# Substitutions in a nanobody against tubulin-specific chaperone A

The target is tubulin-specific chaperone A from Dictyosteliales.

Target sequence: MVLDTKRSLKIKIDALKRLEKDYMLYKKEEQLQIENVERFKADETKDIYDVKKQIEILDENKTMIIDSVSRVTAFLVQFSEFLEEHKNEDDGSEIWKDSYDIIDQISTKFLGE

Starting nanobody, numbered sequentially along the chain: EVQLVESGGGLVQPGGSLTLSCAASGSSISDYVLAWYRQAPGKKRELVAGISSSGKALYMDSVKGRFTISRDNAKNSVYLQMNSLRAEDTAVYYCAATEPLSPDNKGVDVYWGQGTLVTVSS

The two are predicted to dock like this:
Amino acid sequence: MVLDTKRSLKIKIDALKRLEKDYMLYKKEEQLQIENVERFKADETKDIYDVKKQIEILDENKTMIIDSVSRVTAFLVQFSEFLEEHKNEDDGSEIWKDSYDIIDQISTKFLGE
Amino acid sequence: EVQLVESGGGLVQPGGSLTLSCAASGSSISDYVLAWYRQAPGKKRELVAGISSSGKALYMDSVKGRFTISRDNAKNSVYLQMNSLRAEDTAVYYCAATEPLSPDNKGVDVYWGQGTLVTVSS
Repeated sequence: MVLDTKRSLKIKIDALKRLEKDYMLYKKEEQLQIENVERFKADETKDIYDVKKQIEILDENKTMIIDSVSRVTAFLVQFSEFLEEHKNEDDGSEIWKDSYDIIDQISTKFLGE
Repeated sequence: EVQLVESGGGLVQPGGSLTLSCAASGSSISDYVLAWYRQAPGKKRELVAGISSSGKALYMDSVKGRFTISRDNAKNSVYLQMNSLRAEDTAVYYCAATEPLSPDNKGVDVYWGQGTLVTVSS
């Protein structure tokens, strides 16, 4: 079956939702590791090297968050370009409305102040 | 792989202008989504502007109308023209290049530069 524009829109919507979910997972992991660093600092049985190790893990989490923001942003650019390229095919159907809605929602979250 | 080097940062007065450049080496970035990010002290790294492989740009709201992102694939480079600079634009600016997302949505590589400092101060 030839992949049409509406099928491509569904795939892109699902991909953007997954990229956002990945970002949220990394943010959750960051919060847990922040708590773990504080727990190690307060633990009299942990030395300075134990605490530094936990801080290194937190720094790795922060790198993953930055990378995940970049992936969401890059896909927003690509999806927006796809919509513009195919705008003459917009028949007002729900998938077209959903495409514009998800881009606006994610753009507000990642690009808004 | 891809190495990115930013240049053009410096000290500028409010209302002034700067042009940031980012040169890529190692591989062509013509198919990549390119972007500028910034990070002020104690703040998260935030997107400033992104540009698709075909030149479609997106901007954060606070820089629209003041900043312009562009790319020159023949020079393997991306630029940020910053006009009407304000104190809140003070940050380290990073260039990033992101591989296109594959059809099956597997992971993609992101490459970062080391950053160039922009200070806007009277």

Every structure and binding outcome here comes from computation, and none from experiment.

## Trial 1: S52K

If I introduce S52K in the binder's CDR2, does predicted binding go down?

Result: Yes, it drops sharply. In the starting design, S52 makes a hydrogen bond to target E81, whereas the lysine variant cannot be placed reliably. A positive charge beside a glutamate looks attractive, but the site probably needs a short side chain. The starting design remains the running best.

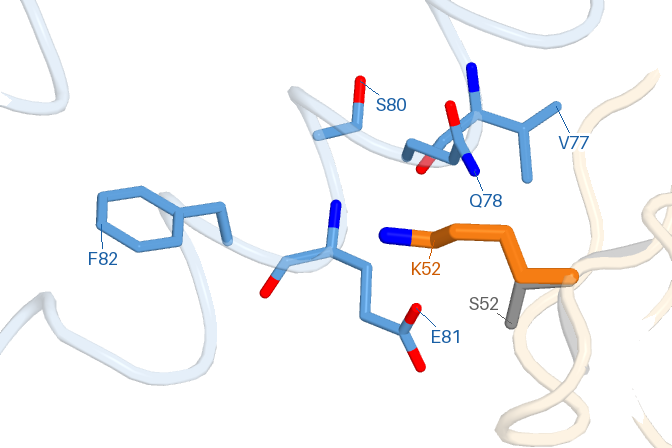
S52K laid onto the earlier pose near target V77, S80 and E81, with the old side chain gray, the new one orange and target residues blue. Each close-up shows one of several predicted models, with close polar atoms joined by dashes; the discussion ignores those that don't recur across predictions.

## Trial 2: P100N

Will P100N, in CDR3, let the modelled binder engage the target more strongly?

Result: No, about as strongly. P100 only grazes target Q78. Asparagine rests against it more fully, and binder L58 picks up target L111, but the added contact brings no clear benefit. Proline stays.

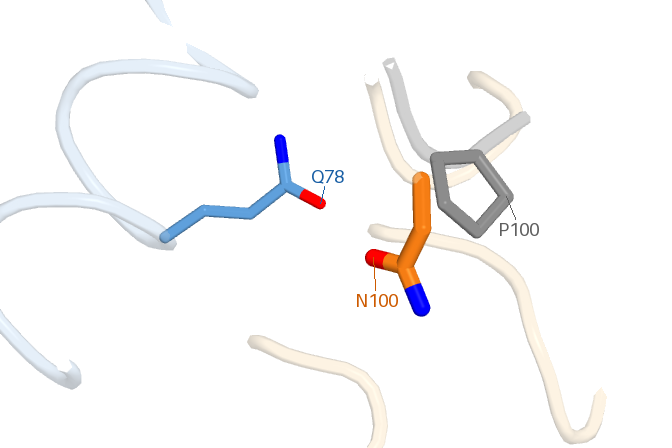
P100N beside target Q78.

## Trial 3: V110Y

Which bin does the CDR3 substitution V110Y belong in: stronger binder, weaker binder, or no change?

Result: A much weaker binder, by prediction. V110 lies against S70 and R71 on a target helix. With tyrosine, no dependable arrangement of the complex emerges, which suggests that the ring is too large for this spot. Valine is retained.

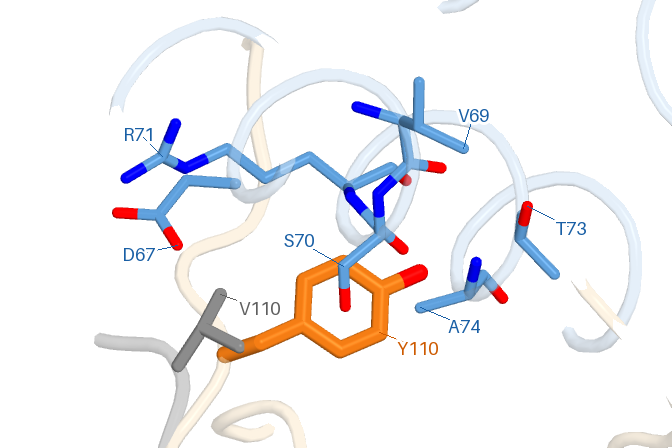
V110Y superimposed on the earlier pose, with target D67, S70, R71 and A74.

## Trial 4: S52Y

What happens to predicted binding in the S52Y variant?

Result: It likely goes down a long way. Tyrosine has a hydroxyl, like the serine that bonds to target E81, but carries it at the far end of a rigid ring. The binder's placement becomes uncertain, and size is again a plausible cause. The running best is unchanged.

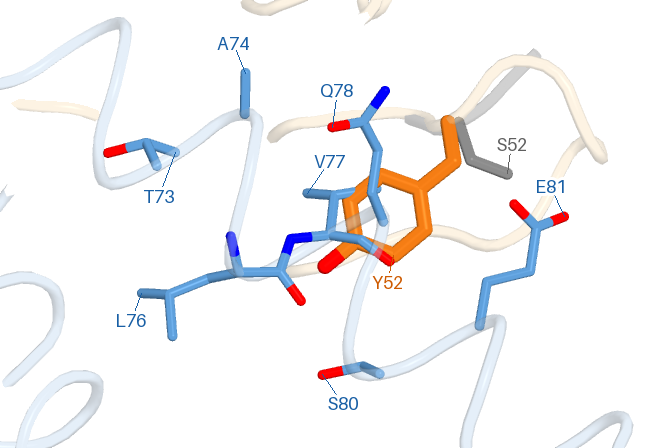
S52Y overlaid on the earlier pose, near target V77, S80 and E81.

## Trial 5: T98I

Would you rate T98I, in CDR3, as positive, negative, or null for predicted affinity?

Result: Negative, most likely. T98 does two jobs, hydrogen bonding to target S70 and touching target A74. Isoleucine is similarly branched but larger, and it has no hydroxyl. Either difference could matter, and the variant's structure is too uncertain to separate them. Threonine stays.

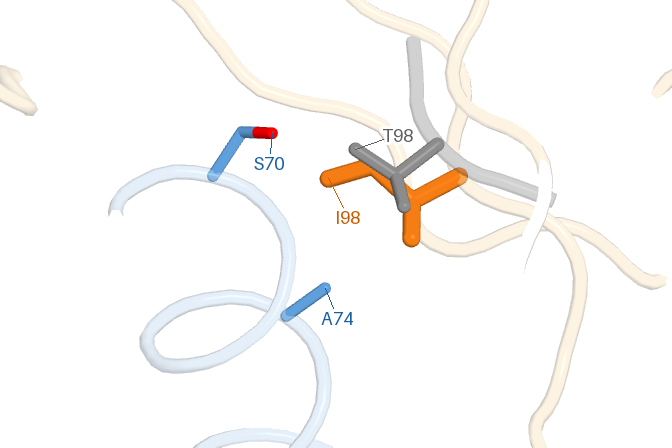
T98I with target S70 and A74.

## Trial 6: S52R

So if I introduce S52R, does computed binding go down?

Result: Yes, it falls steeply. Arginine could in principle replace the serine's hydrogen bond to target E81 with a salt bridge, yet no trustworthy complex appears. Lysine, tyrosine and arginine are all far bigger than serine, so lack of room is the simplest inference. S52 is kept.

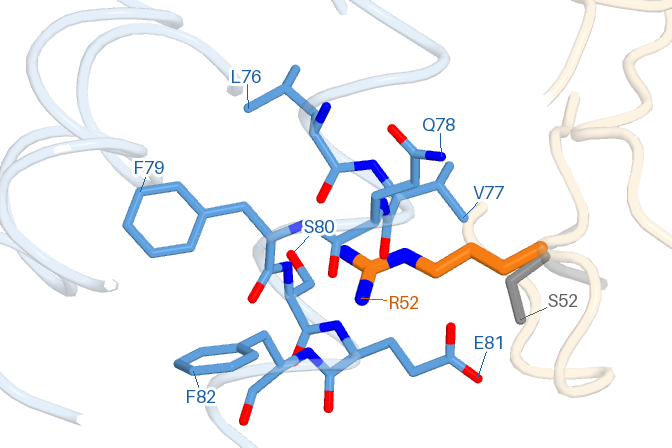
S52R laid onto the earlier pose, beside target V77, Q78, S80 and E81.

## Trial 7: V110L

Is V110L expected to let the binder engage the target more strongly?

Result: No, less strongly. Leucine keeps the hydrophobic character that valine presents to target S70 and R71, but it adds a carbon and branches farther from the backbone. The variant has no well-defined position on the target, hinting that shape matters here as well as greasiness. The substitution is dropped.

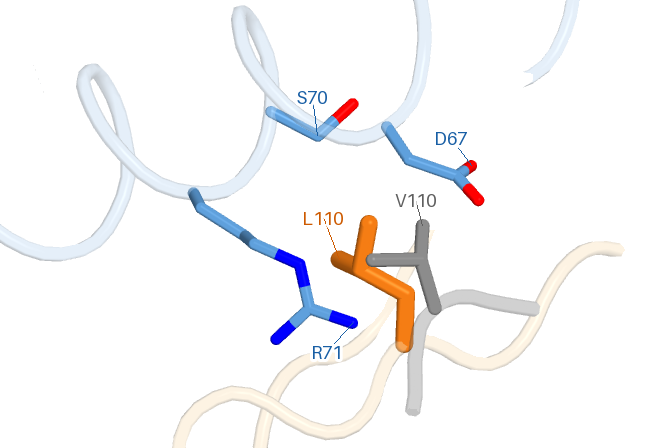
V110L next to target D67, S70 and R71.

## Trial 8: N105Q

How would you sort N105Q, in CDR3: stronger binder, weaker binder, or no change?

Result: No change is predicted. N105 just brushes target R18, while Q105 makes a backbone hydrogen bond with it. Such a bond may gain little, since exposed polar groups can already bond to water. The running best keeps asparagine.

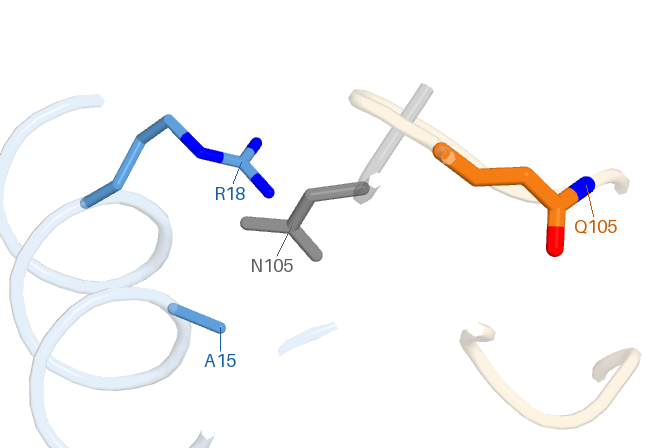
N105Q near target A15 and R18.

## Trial 9: V110E

What happens to modelled binding in the V110E variant?

Result: It likely goes down. Valine's neighbour, target R71, might seem to invite a negative charge, but acidic target D67 is also close, and burying a carboxylate is costly. The variant cannot be positioned with confidence. Since aromatic, longer aliphatic and acidic replacements all fare worse, compact V110 seems well matched to the site, and it stays.

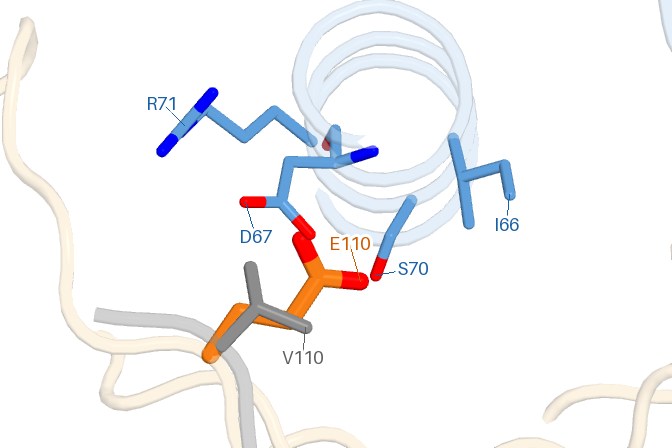
V110E superimposed on the earlier pose, with target I66, D67, S70 and R71.

## Trial 10: K106L

Is K106L, in CDR3, positive, negative, or null for predicted affinity?

Result: Positive, most likely, and by a wide margin. K106 has no consistent partner on the target. Leucine settles against target A15, R18 and L19, where two nonpolar side chains and the hydrocarbon stem of arginine plausibly form a patch better suited to it than to a charged lysine.

Elsewhere, binder L101 gains contact with target R71 and A74, and binder L58 with target L111, so the benefit may extend beyond one side chain. K106L is carried forward as the running best.

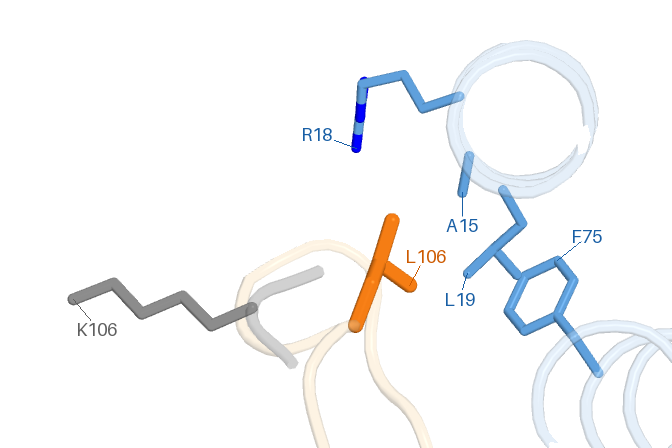
K106L with the old binder laid onto the new pose, among target A15, R18, L19 and F75.

## Trial 11: V33L

If I now introduce V33L in CDR1, does predicted binding go down?

Result: Yes, it drops heavily. V33 sits against target A74, V77 and Q78, and with leucine there the complex is no longer reliably defined. The fit to the helix is probably too close to accept a longer side chain. The running best keeps V33.

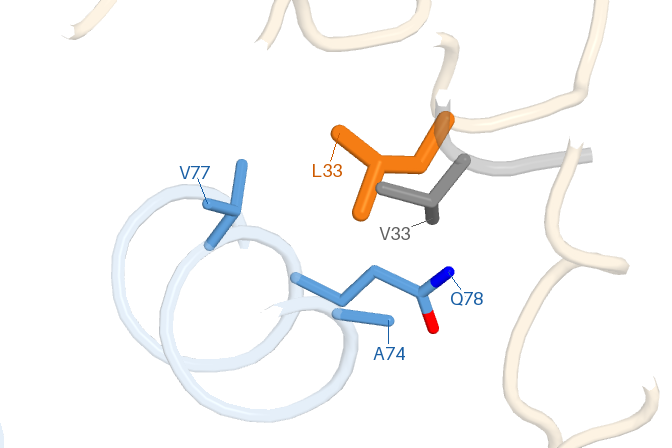
V33L facing target A74, V77 and Q78.

## Trial 12: L106Q

Will L106Q let the binder engage the target more strongly in the prediction?

Result: No, far less strongly. Like leucine, glutamine touches target A15 and L19, and it also forms hydrogen bonds to target R18 and the backbone of A15. Those bonds apparently do not repay the cost of stripping water from an amide and giving up leucine's nonpolar surface. L106 stays.

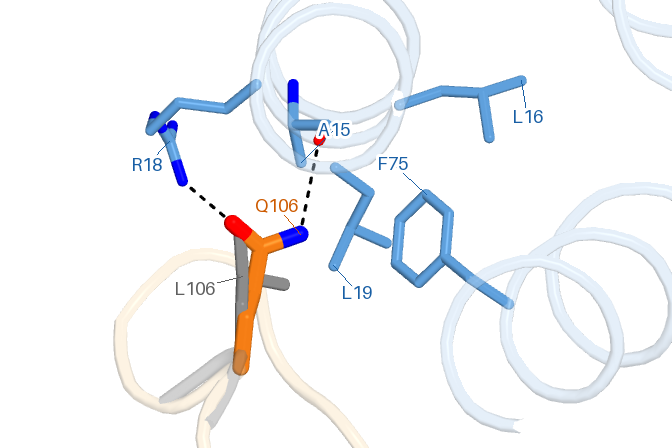
L106Q among target A15, R18 and L19.

## Trial 13: L106W

Where does L106W fall: stronger binder, weaker binder, or no change?

Result: A far weaker binder, as modelled. Tryptophan keeps leucine's contacts with target A15 and R18 but misses L19. Binder L101 also loses target R71, and binder P103 loses target I11. The large ring may unsettle the surrounding loop, so hydrophobicity alone seems insufficient. Leucine is retained.

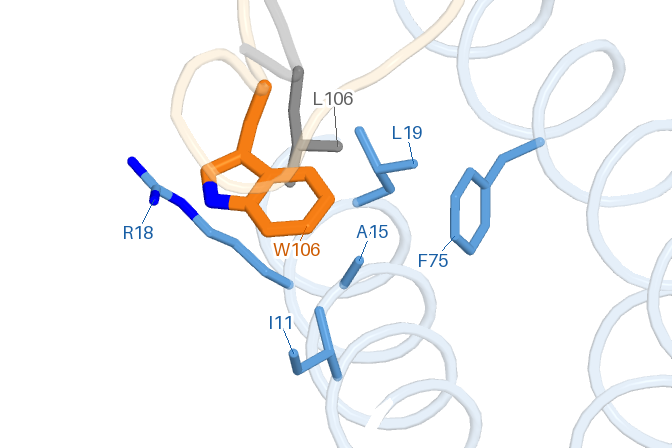
L106W with target I11, A15, R18, L19 and F75.

## Trial 14: K56F

What happens to computed binding when CDR2 carries K56F?

Result: It likely goes up. In the running best, K56 leans on target E81. Phenylalanine spreads across target S80, E81 and E84, while binder Y37 gains target T73 and binder L58 lets go of target L111.

Lysine might look the natural partner for two glutamates, but it shows no salt bridge here. A flat ring probably does more by covering the carbon portions of these side chains. K56F joins K106L in the running best.

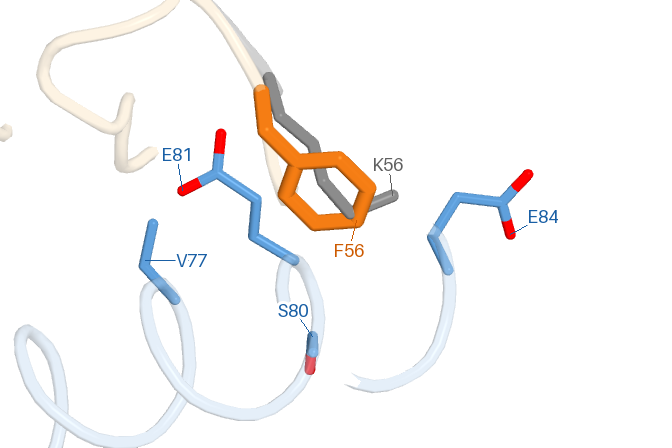
K56F alongside target V77, S80, E81 and E84.

## Trial 15: L101I

How does L101I, in CDR3, rate for predicted affinity: positive, negative, or null?

Result: Null, most likely. Both isomers touch target L19, R71, A74 and F75 and make a backbone hydrogen bond to target Q78. Binder P103 gains target A15 and F75, and binder Y37 trades target T73 for V69, with no clear net effect. The site appears to accept either shape, and leucine stays.

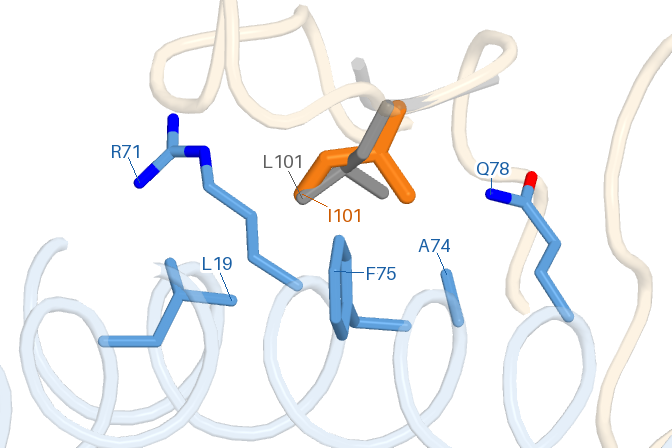
L101I amid target L19, R71, A74, F75 and Q78.

## Trial 16: L106P

If I introduce L106P, is binding expected to go down?

Result: Yes, it drops. Proline keeps none of leucine's steady contacts with target A15, R18 and L19, and binder Y37 loses target T73. Its ring, tied back to the backbone, probably cannot reach the patch. The contacts do not explain why this drop is milder than those for glutamine and tryptophan, which precede K56F. L106 is kept.

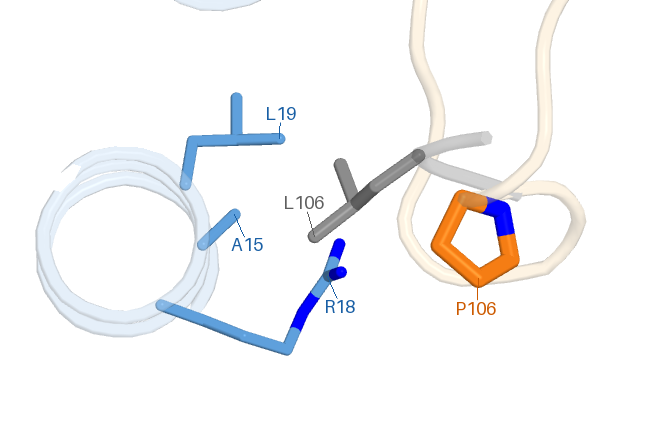
L106P near target A15, R18 and L19.

## Trial 17: V108F

Will V108F, in CDR3, let the modelled binder engage the target more strongly?

Result: No, less strongly. The backbone hydrogen bond to target R71 survives, but valine's close fit against that residue is lost. Binder L106 gains target F75, while binder L101 parts from target L19 and A74. The ring seems to shift the loop at the expense of existing contacts, and V108 stays.

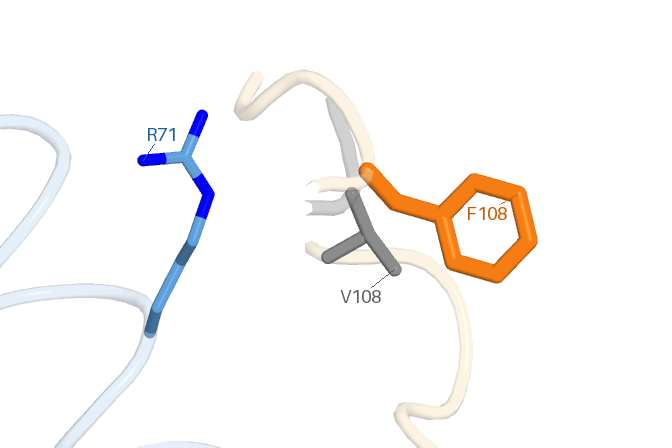
V108F beside target R71.

## The overall best design

The best design is K56F+K106L, with a confidently modelled interface and far better predicted binding than the start.

Final sequence: EVQLVESGGGLVQPGGSLTLSCAASGSSISDYVLAWYRQAPGKKRELVAGISSSGFALYMDSVKGRFTISRDNAKNSVYLQMNSLRAEDTAVYYCAATEPLSPDNLGVDVYWGQGTLVTVSS

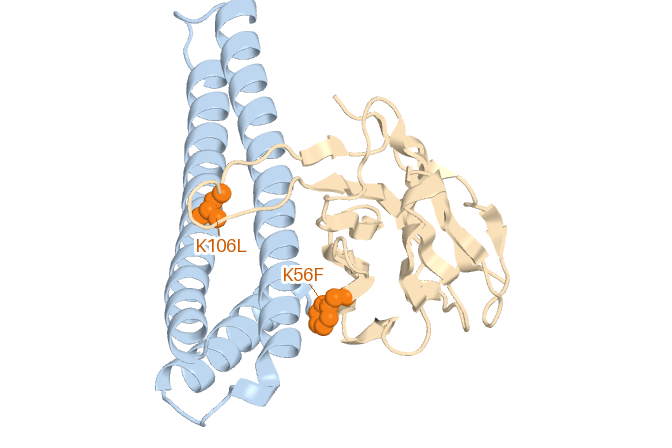
The whole final complex, with the target pale blue, the binder pale orange and the K56F+K106L side chains as orange spheres.

## What this target wants from a binder

The predictions favor a binder that lies along the target's helical surface from I66 to E84 and reaches across to target A15, R18 and L19. Leucine at binder position 106 covers that second patch and gives the largest gain, outperforming lysine, glutamine, tryptophan and proline. Leucine or isoleucine at binder 101 bridges the two surfaces, and phenylalanine at binder 56 extends coverage to target E84.

Close to the main helix, the predictions favor small side chains: hydroxyls at binder S52 and T98 to bond with target E81 and S70, and compact valines at binder 33, 108 and 110. Binder Y37, R45, L47, S54, L58, P103 and W112 complete the modelled interface, though no trial varies them.

The things to avoid are extra bulk at those close-fitting positions, charges chosen only because an opposite charge is nearby, and hydrogen bonds gained at the cost of a well-fitted nonpolar contact.